# Editing an antibody Fv against a Burkholderiaceae protein-tyrosine-phosphatase

Target protein-tyrosine-phosphatase: MSGGVLMVCTANLCRSPVAQALLASRMPGVAVASAGVRAPAGRGADALAVQLMAKRGLDLSTHVTTPLAERHVRGAALILTMTHEQRDALLRKWPDAQPKVRRLGEAGGFDVVDPYRRNPFIFELAIAQIEQGLTDWRHAIGELRG

Starting Fv, numbered sequentially along each chain: VH: QVQLQESGPGLVKPSETLSLTCTVSGGSKFSPFDYYGWIRQPPGKGLEWIGSILGYRSPLYNPSLKSRVTISVDTSKNQFSLKMNSMTAADTAVYYCARYGLDINSKGSGRVDFYMAYWGQGTLVTVSS VL: QSALTQPPSVSGAPGQRVAISCTGSSASIGVNEGVHWYQQLPRTAPKLLIYGDNKRPSGVPDRFSGSQSGTSASLVITGLQPEDEADYFCQSWDFKLNPMVFGTGTKVTVL

Folding the sequences together gives this model.
């Protein structure tokens, strides 16, 4: 992905695919991808993530989990991690990326909760946190429209 | 201090719709990260979760009640509401509103503590012809 | 429709120790969610007593304690006092049923 936004979580199963889908829906002119710092390759998104996005009219059924690689880091204009731990993990591997690696919840002072294998209320909270982070970043992301 | 107060009719006829409102005071305004909910208790019996709502987003409902229940928020009035259709005598209960507490600082365990931190006083709703 | 089982009643004299069990399944207790406890004094609303298995909110006396082991949880009241006479409910999440569930309730009687 060249010049767009990269959403990063741990496994690329729940949070970052949801963030990617929500951003793509909100701002169709912005290139967006997602990856995970410890993701499997070639899996689908979490079943609950797919179900919850479908209720919002968004199709995650074609999502393919992607391990974070150097080409993703170099190609992105902005990298938004779900948590500070994911940001730190990314920066240990690619310290030169520091100027463009930020947390999605930075302005609001929060990390996005990990909804994997927890009650469905926690997944809805994660979605609300992602939506707030997208709102907080909307002007910076909007400058990346191609 | 967060305070919750239920309001609505104490008597509902069979087949009619119950409408209750919970007014939240003494705290911060509604945020997209606050959960609120409705719980009921038939006289002399236990507690049953009806449903919950996250801020002003889509609610989550007890599957056994989902077809008859709507929960909504009016942020301008610091209120959230319950509507329950097709009431029967089995729906006679004290209805409580509640605000949730959340503790997501579960280092190493994966545990999330999600509980009803604040309860309203409750309002008795009787379904009778 | 409760998925958590509690004894219907327990009793003790003032100053004694009583314990209330809350029995669930591998889908409801001992998973990613903690067990919470509520006290309901006669003709009043429930009040949070214990959350996250064993944590006390501010204002709850230290004679109330909770624990969890296997698929069961326990609330213990030491130094039982007359004002502890109430109904006690445990609460958790049941991932098999996918709703918030309460225990069947236990009446504590102070003799």

All structures and binding outcomes below are computed rather than measured.

## Step 1: VH S58→T and VL W93→Y

VH S58, in CDR-H2, has no stable target contact, while VL W93, in CDR-L3, lies against target N119 and F121. Given S58→T and W93→Y, the variant is expected to surpass the starting design in binding.

Y93 keeps both partners and T58 finds no consistent one, while VL N32 loses its hydrogen bond to the target R117 backbone. These contacts do not explain the gain, and neither edit can be credited alone. Both enter the template, the best design so far.

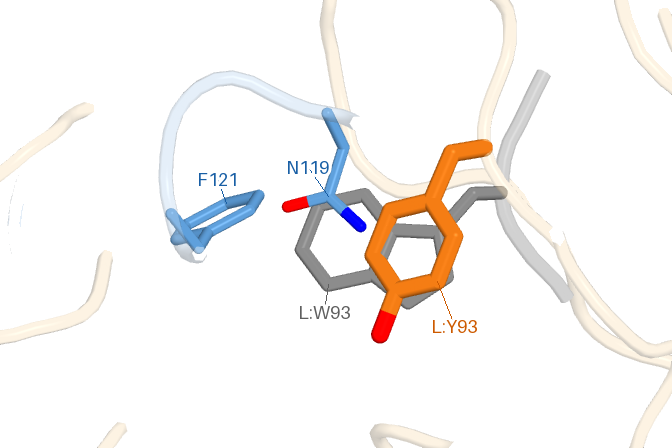
VL W93→Y beside target N119 and F121, with the old side chain gray, the new one orange and target residues blue. Dashes in these pictures mark polar contacts in a single prediction; the text counts only contacts that most of the models share.

## Step 2: VH S52→K and VH G110→D

VH S52, in CDR-H2, touches target F121, and the backbone of VH G110, in CDR-H3, hydrogen-bonds to target R118. With S52→K and G110→D, the Fv is predicted to be a far looser binder than the template.

The variant yields no reliable bound structure. A long, charged lysine may fit poorly beside F121, or aspartate may disturb the loop, but the effects cannot be separated. Both edits are dropped.

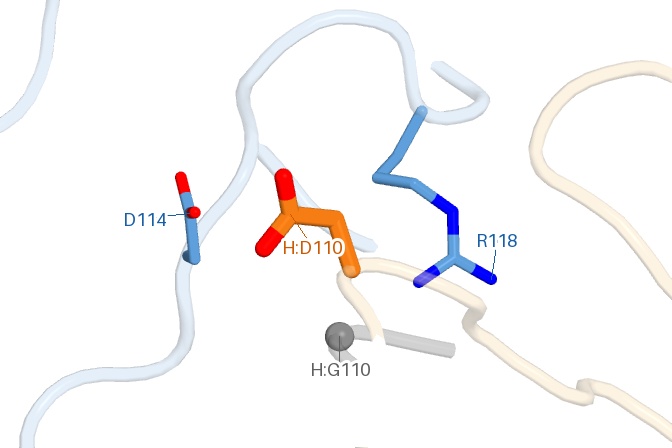
VH G110→D near target D114 and R118, with the variant laid onto the earlier design's pose.

## Step 3: VH G110→N

This step changes only VH G110, whose backbone bonds to target R118. In the presence of G110→N, predicted binding appears essentially unaffected.

N110 retains the bond, and VL Y93 gains contact with target P120. A main-chain interaction can plausibly survive a new side chain, so glycine seems dispensable here. The template keeps G110.

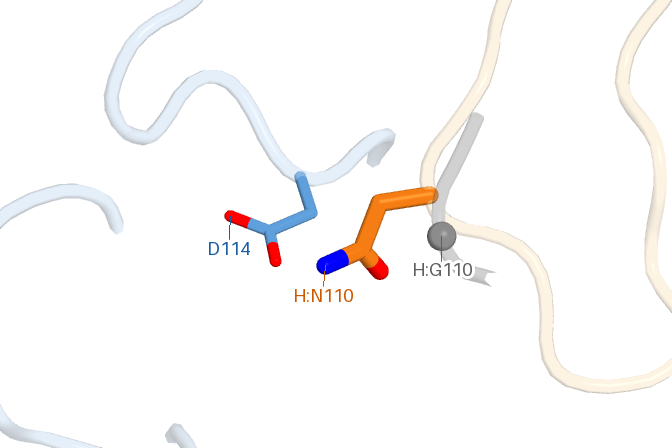
VH G110→N near target D114.

## Step 4: VH Y35→W

VH Y35, in CDR-H1, rests against target F121 and hydrogen-bonds to its backbone. With Y35→W, the modelled hold on the target tightens.

W35 preserves both interactions and also reaches target E124, although VL M100 loses contact with F121. The larger indole probably covers more of this helix while still offering a hydrogen-bond donor. W35 joins the template.

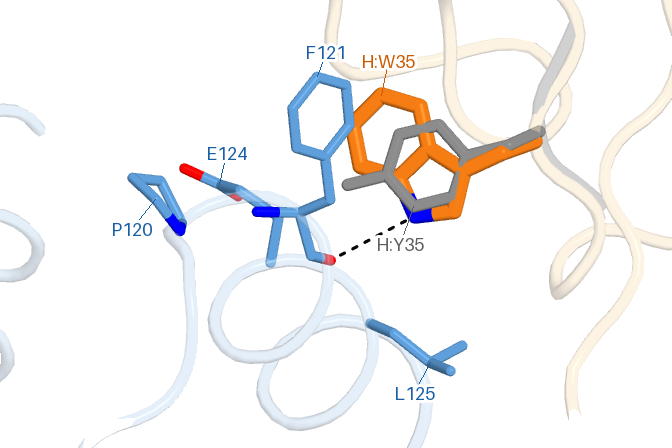
VH Y35→W among target P120, F121, E124 and L125.

## Step 5: VH R111→V

VH R111, in CDR-H3, only grazes target R118. R111→V seems to enhance predicted affinity.

V111 nestles against target V113, R118 and I122 and forms a backbone hydrogen bond to R118, largely taking over from VH G110 and V112. VL E33 gains a salt bridge to R118, and VL P99 and M100 meet target P120 and F121, respectively. Valine likely suits the nonpolar patch and removes a positive charge from beside a target arginine. The edit is carried forward.

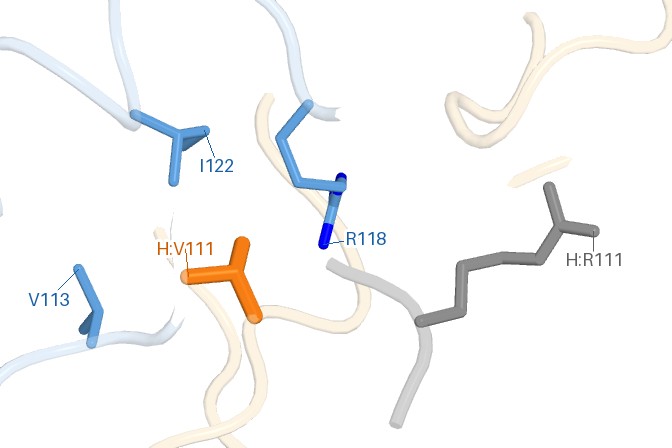
VH R111→V with target V113, R118 and I122, the old binder laid onto the new pose.

## Step 6: VH F33→V

VH F33, in CDR-H1, spans target F110, L125, A128, Q129 and Q132. If the Fv is given F33→V, it is predicted to bind less well than the template.

Of those partners, V33 retains only A128 and Q129, and is apparently too short to cover this broad surface. CDR-H3 contacts also shift: VH V112 replaces V111 at target V113 and R118, and VH G110 forms a backbone bond with target D114. F33 stays.

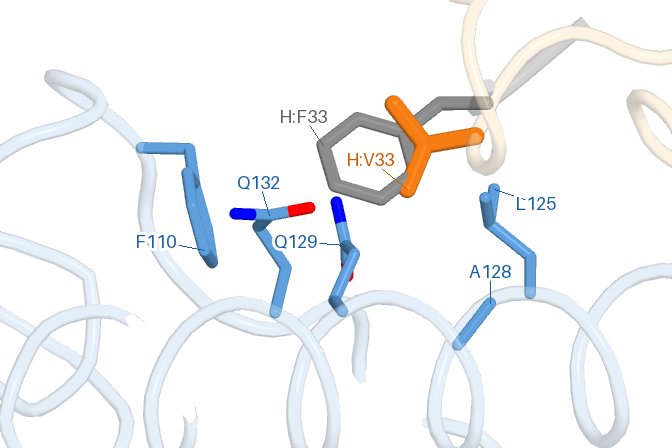
VH F33→V facing target F110, L125, A128, Q129 and Q132.

## Step 7: VH V112→N

In the current template, VH V112 of CDR-H3 makes only marginal contact with target R118. Given V112→N, the variant is expected to roughly equal the template in binding.

N112 is just as peripheral. With V111 occupying the nonpolar patch, its neighbor can apparently be polar at little cost. The edit is not retained.

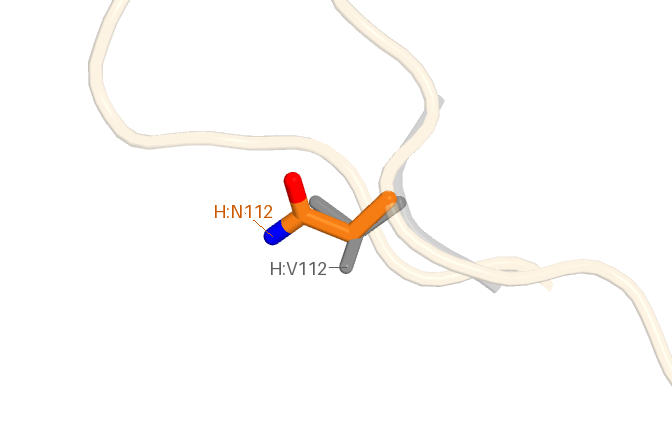
VH V112→N, with no target residue close enough to be drawn.

## Step 8: VL E33→S

VL E33, in CDR-L1, forms a salt bridge with target R118 and lies against target N119, hydrogen-bonding to its side chain and backbone. The Fv carrying E33→S is predicted to be a much looser binder than the template.

S33 scarcely reaches either residue. VH V111 also loses its bond to R118 and its contact with target I122, and new contacts, including a hydrogen bond from VH D113 to N119, do not compensate. Serine probably lacks the length and charge to secure this target loop. E33 is kept.

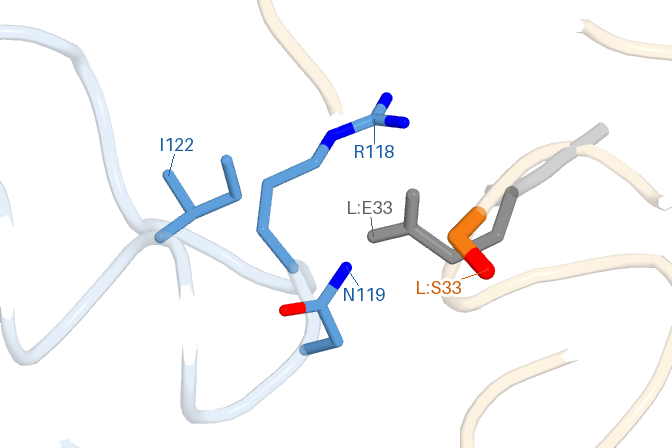
VL E33→S near target R118, N119 and I122.

## Step 9: VH Y100→L

VH Y100, in CDR-H3, just brushes target F121. In the presence of Y100→L, predicted binding appears greatly diminished.

L100 actually contacts F121 more fully, but VH V111 loses target V113 and I122 and its bond to R118. The local contact does not explain the decline; tyrosine may instead support the shape of CDR-H3. The template retains Y100.

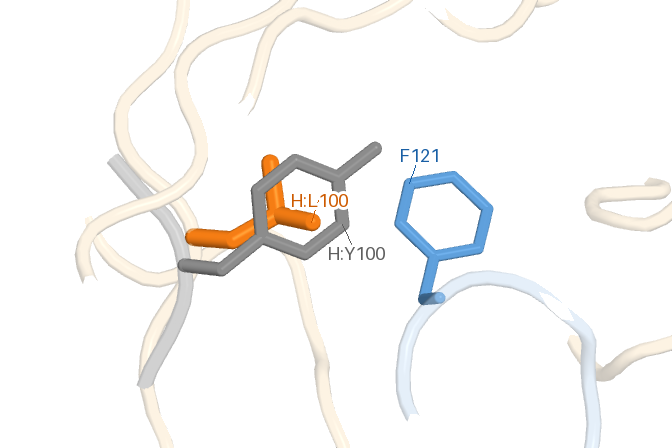
VH Y100→L beside target F121.

## Step 10: VL Y93→S

VL Y93, in CDR-L3, sits against target N119 and F121. With Y93→S, the modelled hold on the target loosens sharply.

S93 loses F121 and only skims N119, while VH V111 disengages from target V113 and R118. Removing the ring likely leaves a gap beside F121, with effects that spread to CDR-H3. The edit is discarded.

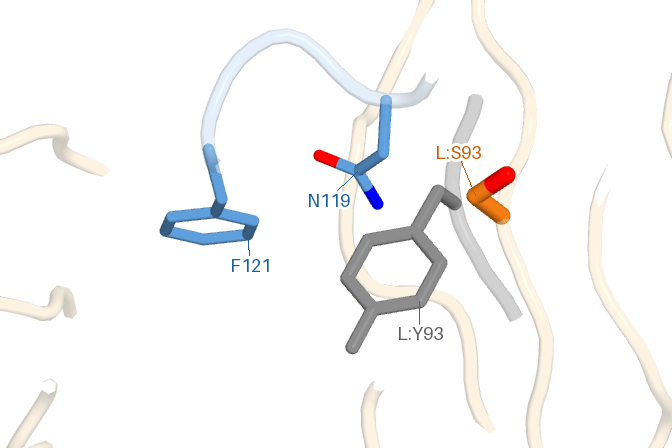
VL Y93→S beside target N119 and F121.

## Step 11: VH L60→N

VH L60, in CDR-H2, covers target P120 and F121. L60→N seems to reduce predicted affinity severely.

N60 keeps F121 but loses P120, which VL Y93 picks up. VH T58 loses a contact it has by now formed with target E124, and VH V111 loses target V113 and its bond to R118. A polar amide is probably a poor partner for the nonpolar proline and phenylalanine rings. L60 remains.

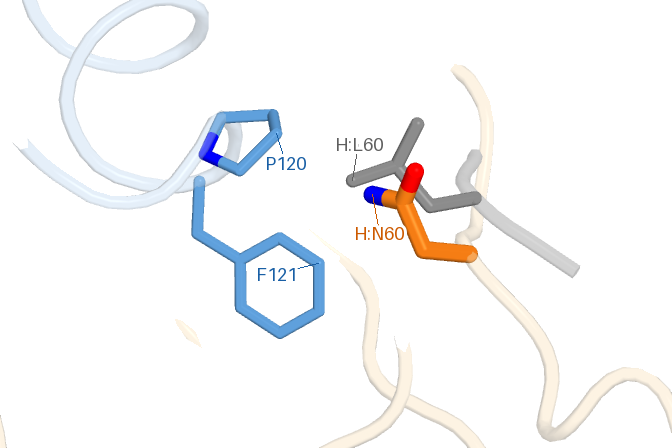
VH L60→N beside target P120 and F121.

## Step 12: VL Y93→L

This step returns to VL Y93, the CDR-L3 ring against target N119 and F121. If the Fv is given Y93→L, it is predicted to bind far worse than the template.

L93 still touches both residues, yet VH T58 loses target E124, and VH V111 loses target V113 and its bond to R118. Together with the tryptophan and serine variants, this suggests that a flat aromatic ring matters here beyond simple hydrophobic contact. Y93 stays.

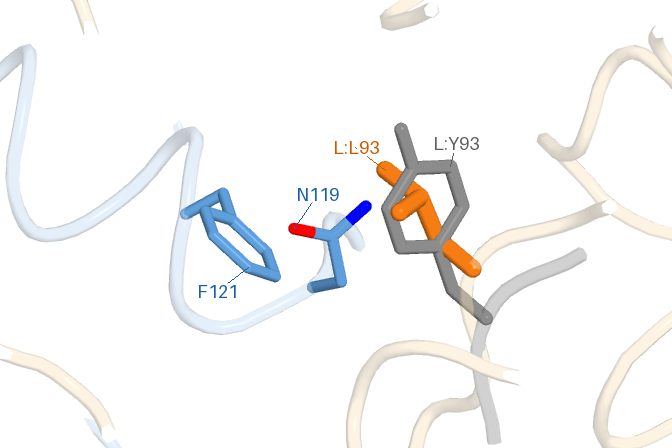
VL Y93→L beside target N119 and F121.

## Step 13: VL N32→Q

In the template, VL N32 of CDR-L1 hydrogen-bonds to the target R117 backbone and, through its own backbone, to target R118. Given N32→Q, the variant is expected to bind about as well as the template.

Q32 gives up those bonds and leans against R118, while VH K107 gains a salt bridge to target E85. The gains and losses may roughly cancel. The edit is not adopted.

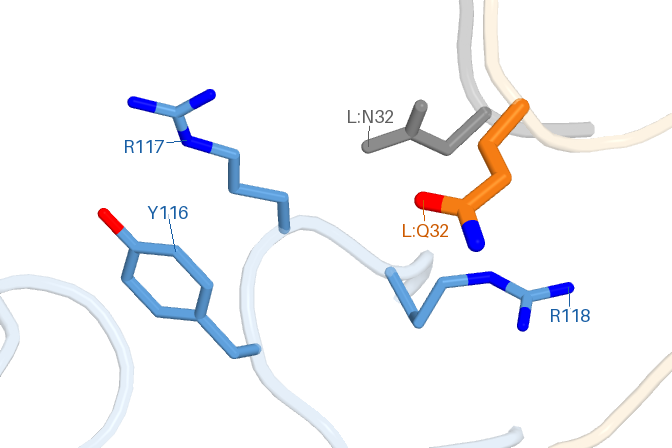
VL N32→Q near target Y116, R117 and R118.

## Step 14: VL N32→Y

The edit again replaces VL N32, the amide residue bonded to target R117 and R118. With N32→Y, the Fv is predicted to be a tighter binder than the template.

Y32 lies against both arginines and hydrogen-bonds to R117. Elsewhere, VH Y56 gains target E131 and VH L54 loses target E124. An aromatic ring with a hydroxyl plausibly offers arginines a broad surface along with a polar partner, which neither amide does as well. Y32 enters the template.

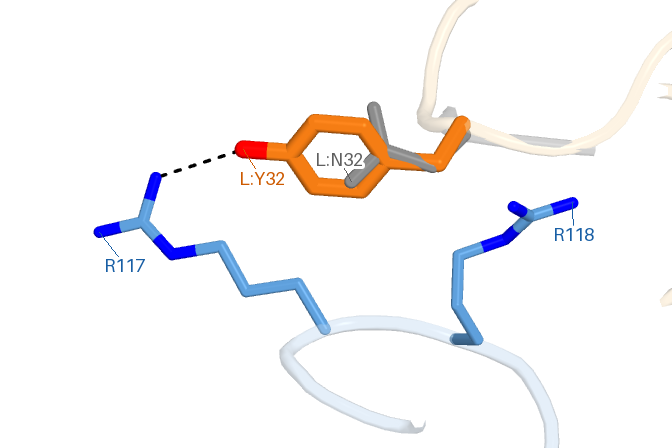
VL N32→Y beside target R117 and R118.

## The resulting design

The best design carries VH Y35→W, S58→T and R111→V with VL N32→Y and W93→Y. It is predicted to bind far better than the starting Fv, and its interface is modelled with confidence.

Final Fv: VH: QVQLQESGPGLVKPSETLSLTCTVSGGSKFSPFDWYGWIRQPPGKGLEWIGSILGYRTPLYNPSLKSRVTISVDTSKNQFSLKMNSMTAADTAVYYCARYGLDINSKGSGVVDFYMAYWGQGTLVTVSS VL: QSALTQPPSVSGAPGQRVAISCTGSSASIGVYEGVHWYQQLPRTAPKLLIYGDNKRPSGVPDRFSGSQSGTSASLVITGLQPEDEADYFCQSYDFKLNPMVFGTGTKVTVL

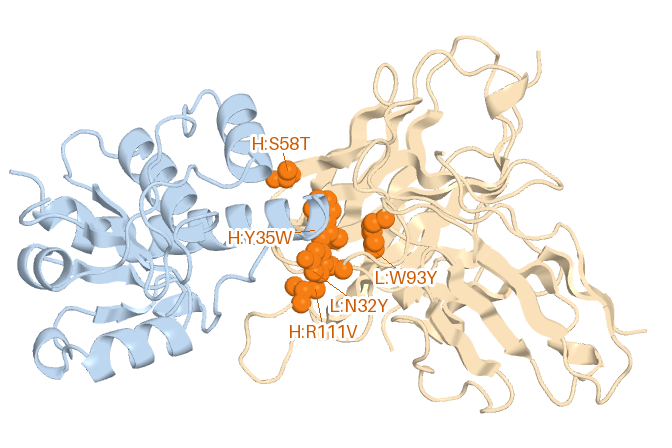
The final complex, with the target pale blue, the binder pale orange and side chains that differ from the start as orange spheres.

## What the predictions favor against this target

The interface centers on target F121, which is enclosed by VH W35, W49, L60 and F114 and VL Y93, P99 and M100. The predictions favor tryptophan at VH 35, a nonpolar side chain at VH 60 and an aromatic ring at VL 93. Farther along the target helix, a large ring at VH 33 covers L125 through Q132.

The target R117–N119 loop is best met by tyrosine at VL 32 and glutamate at VL 33, and the adjoining V113 and I122 by a compact hydrophobic residue at VH 111. VH 110 and 112 each tolerate asparagine without predicted benefit.

The predictions argue against shrinking VH F33 or VL E33, making VH L60 polar, restoring arginine at VH 111, or combining VH K52 with D110. They also disfavor removing the rings of VL Y93 or VH Y100, even when the replacement still touches the target.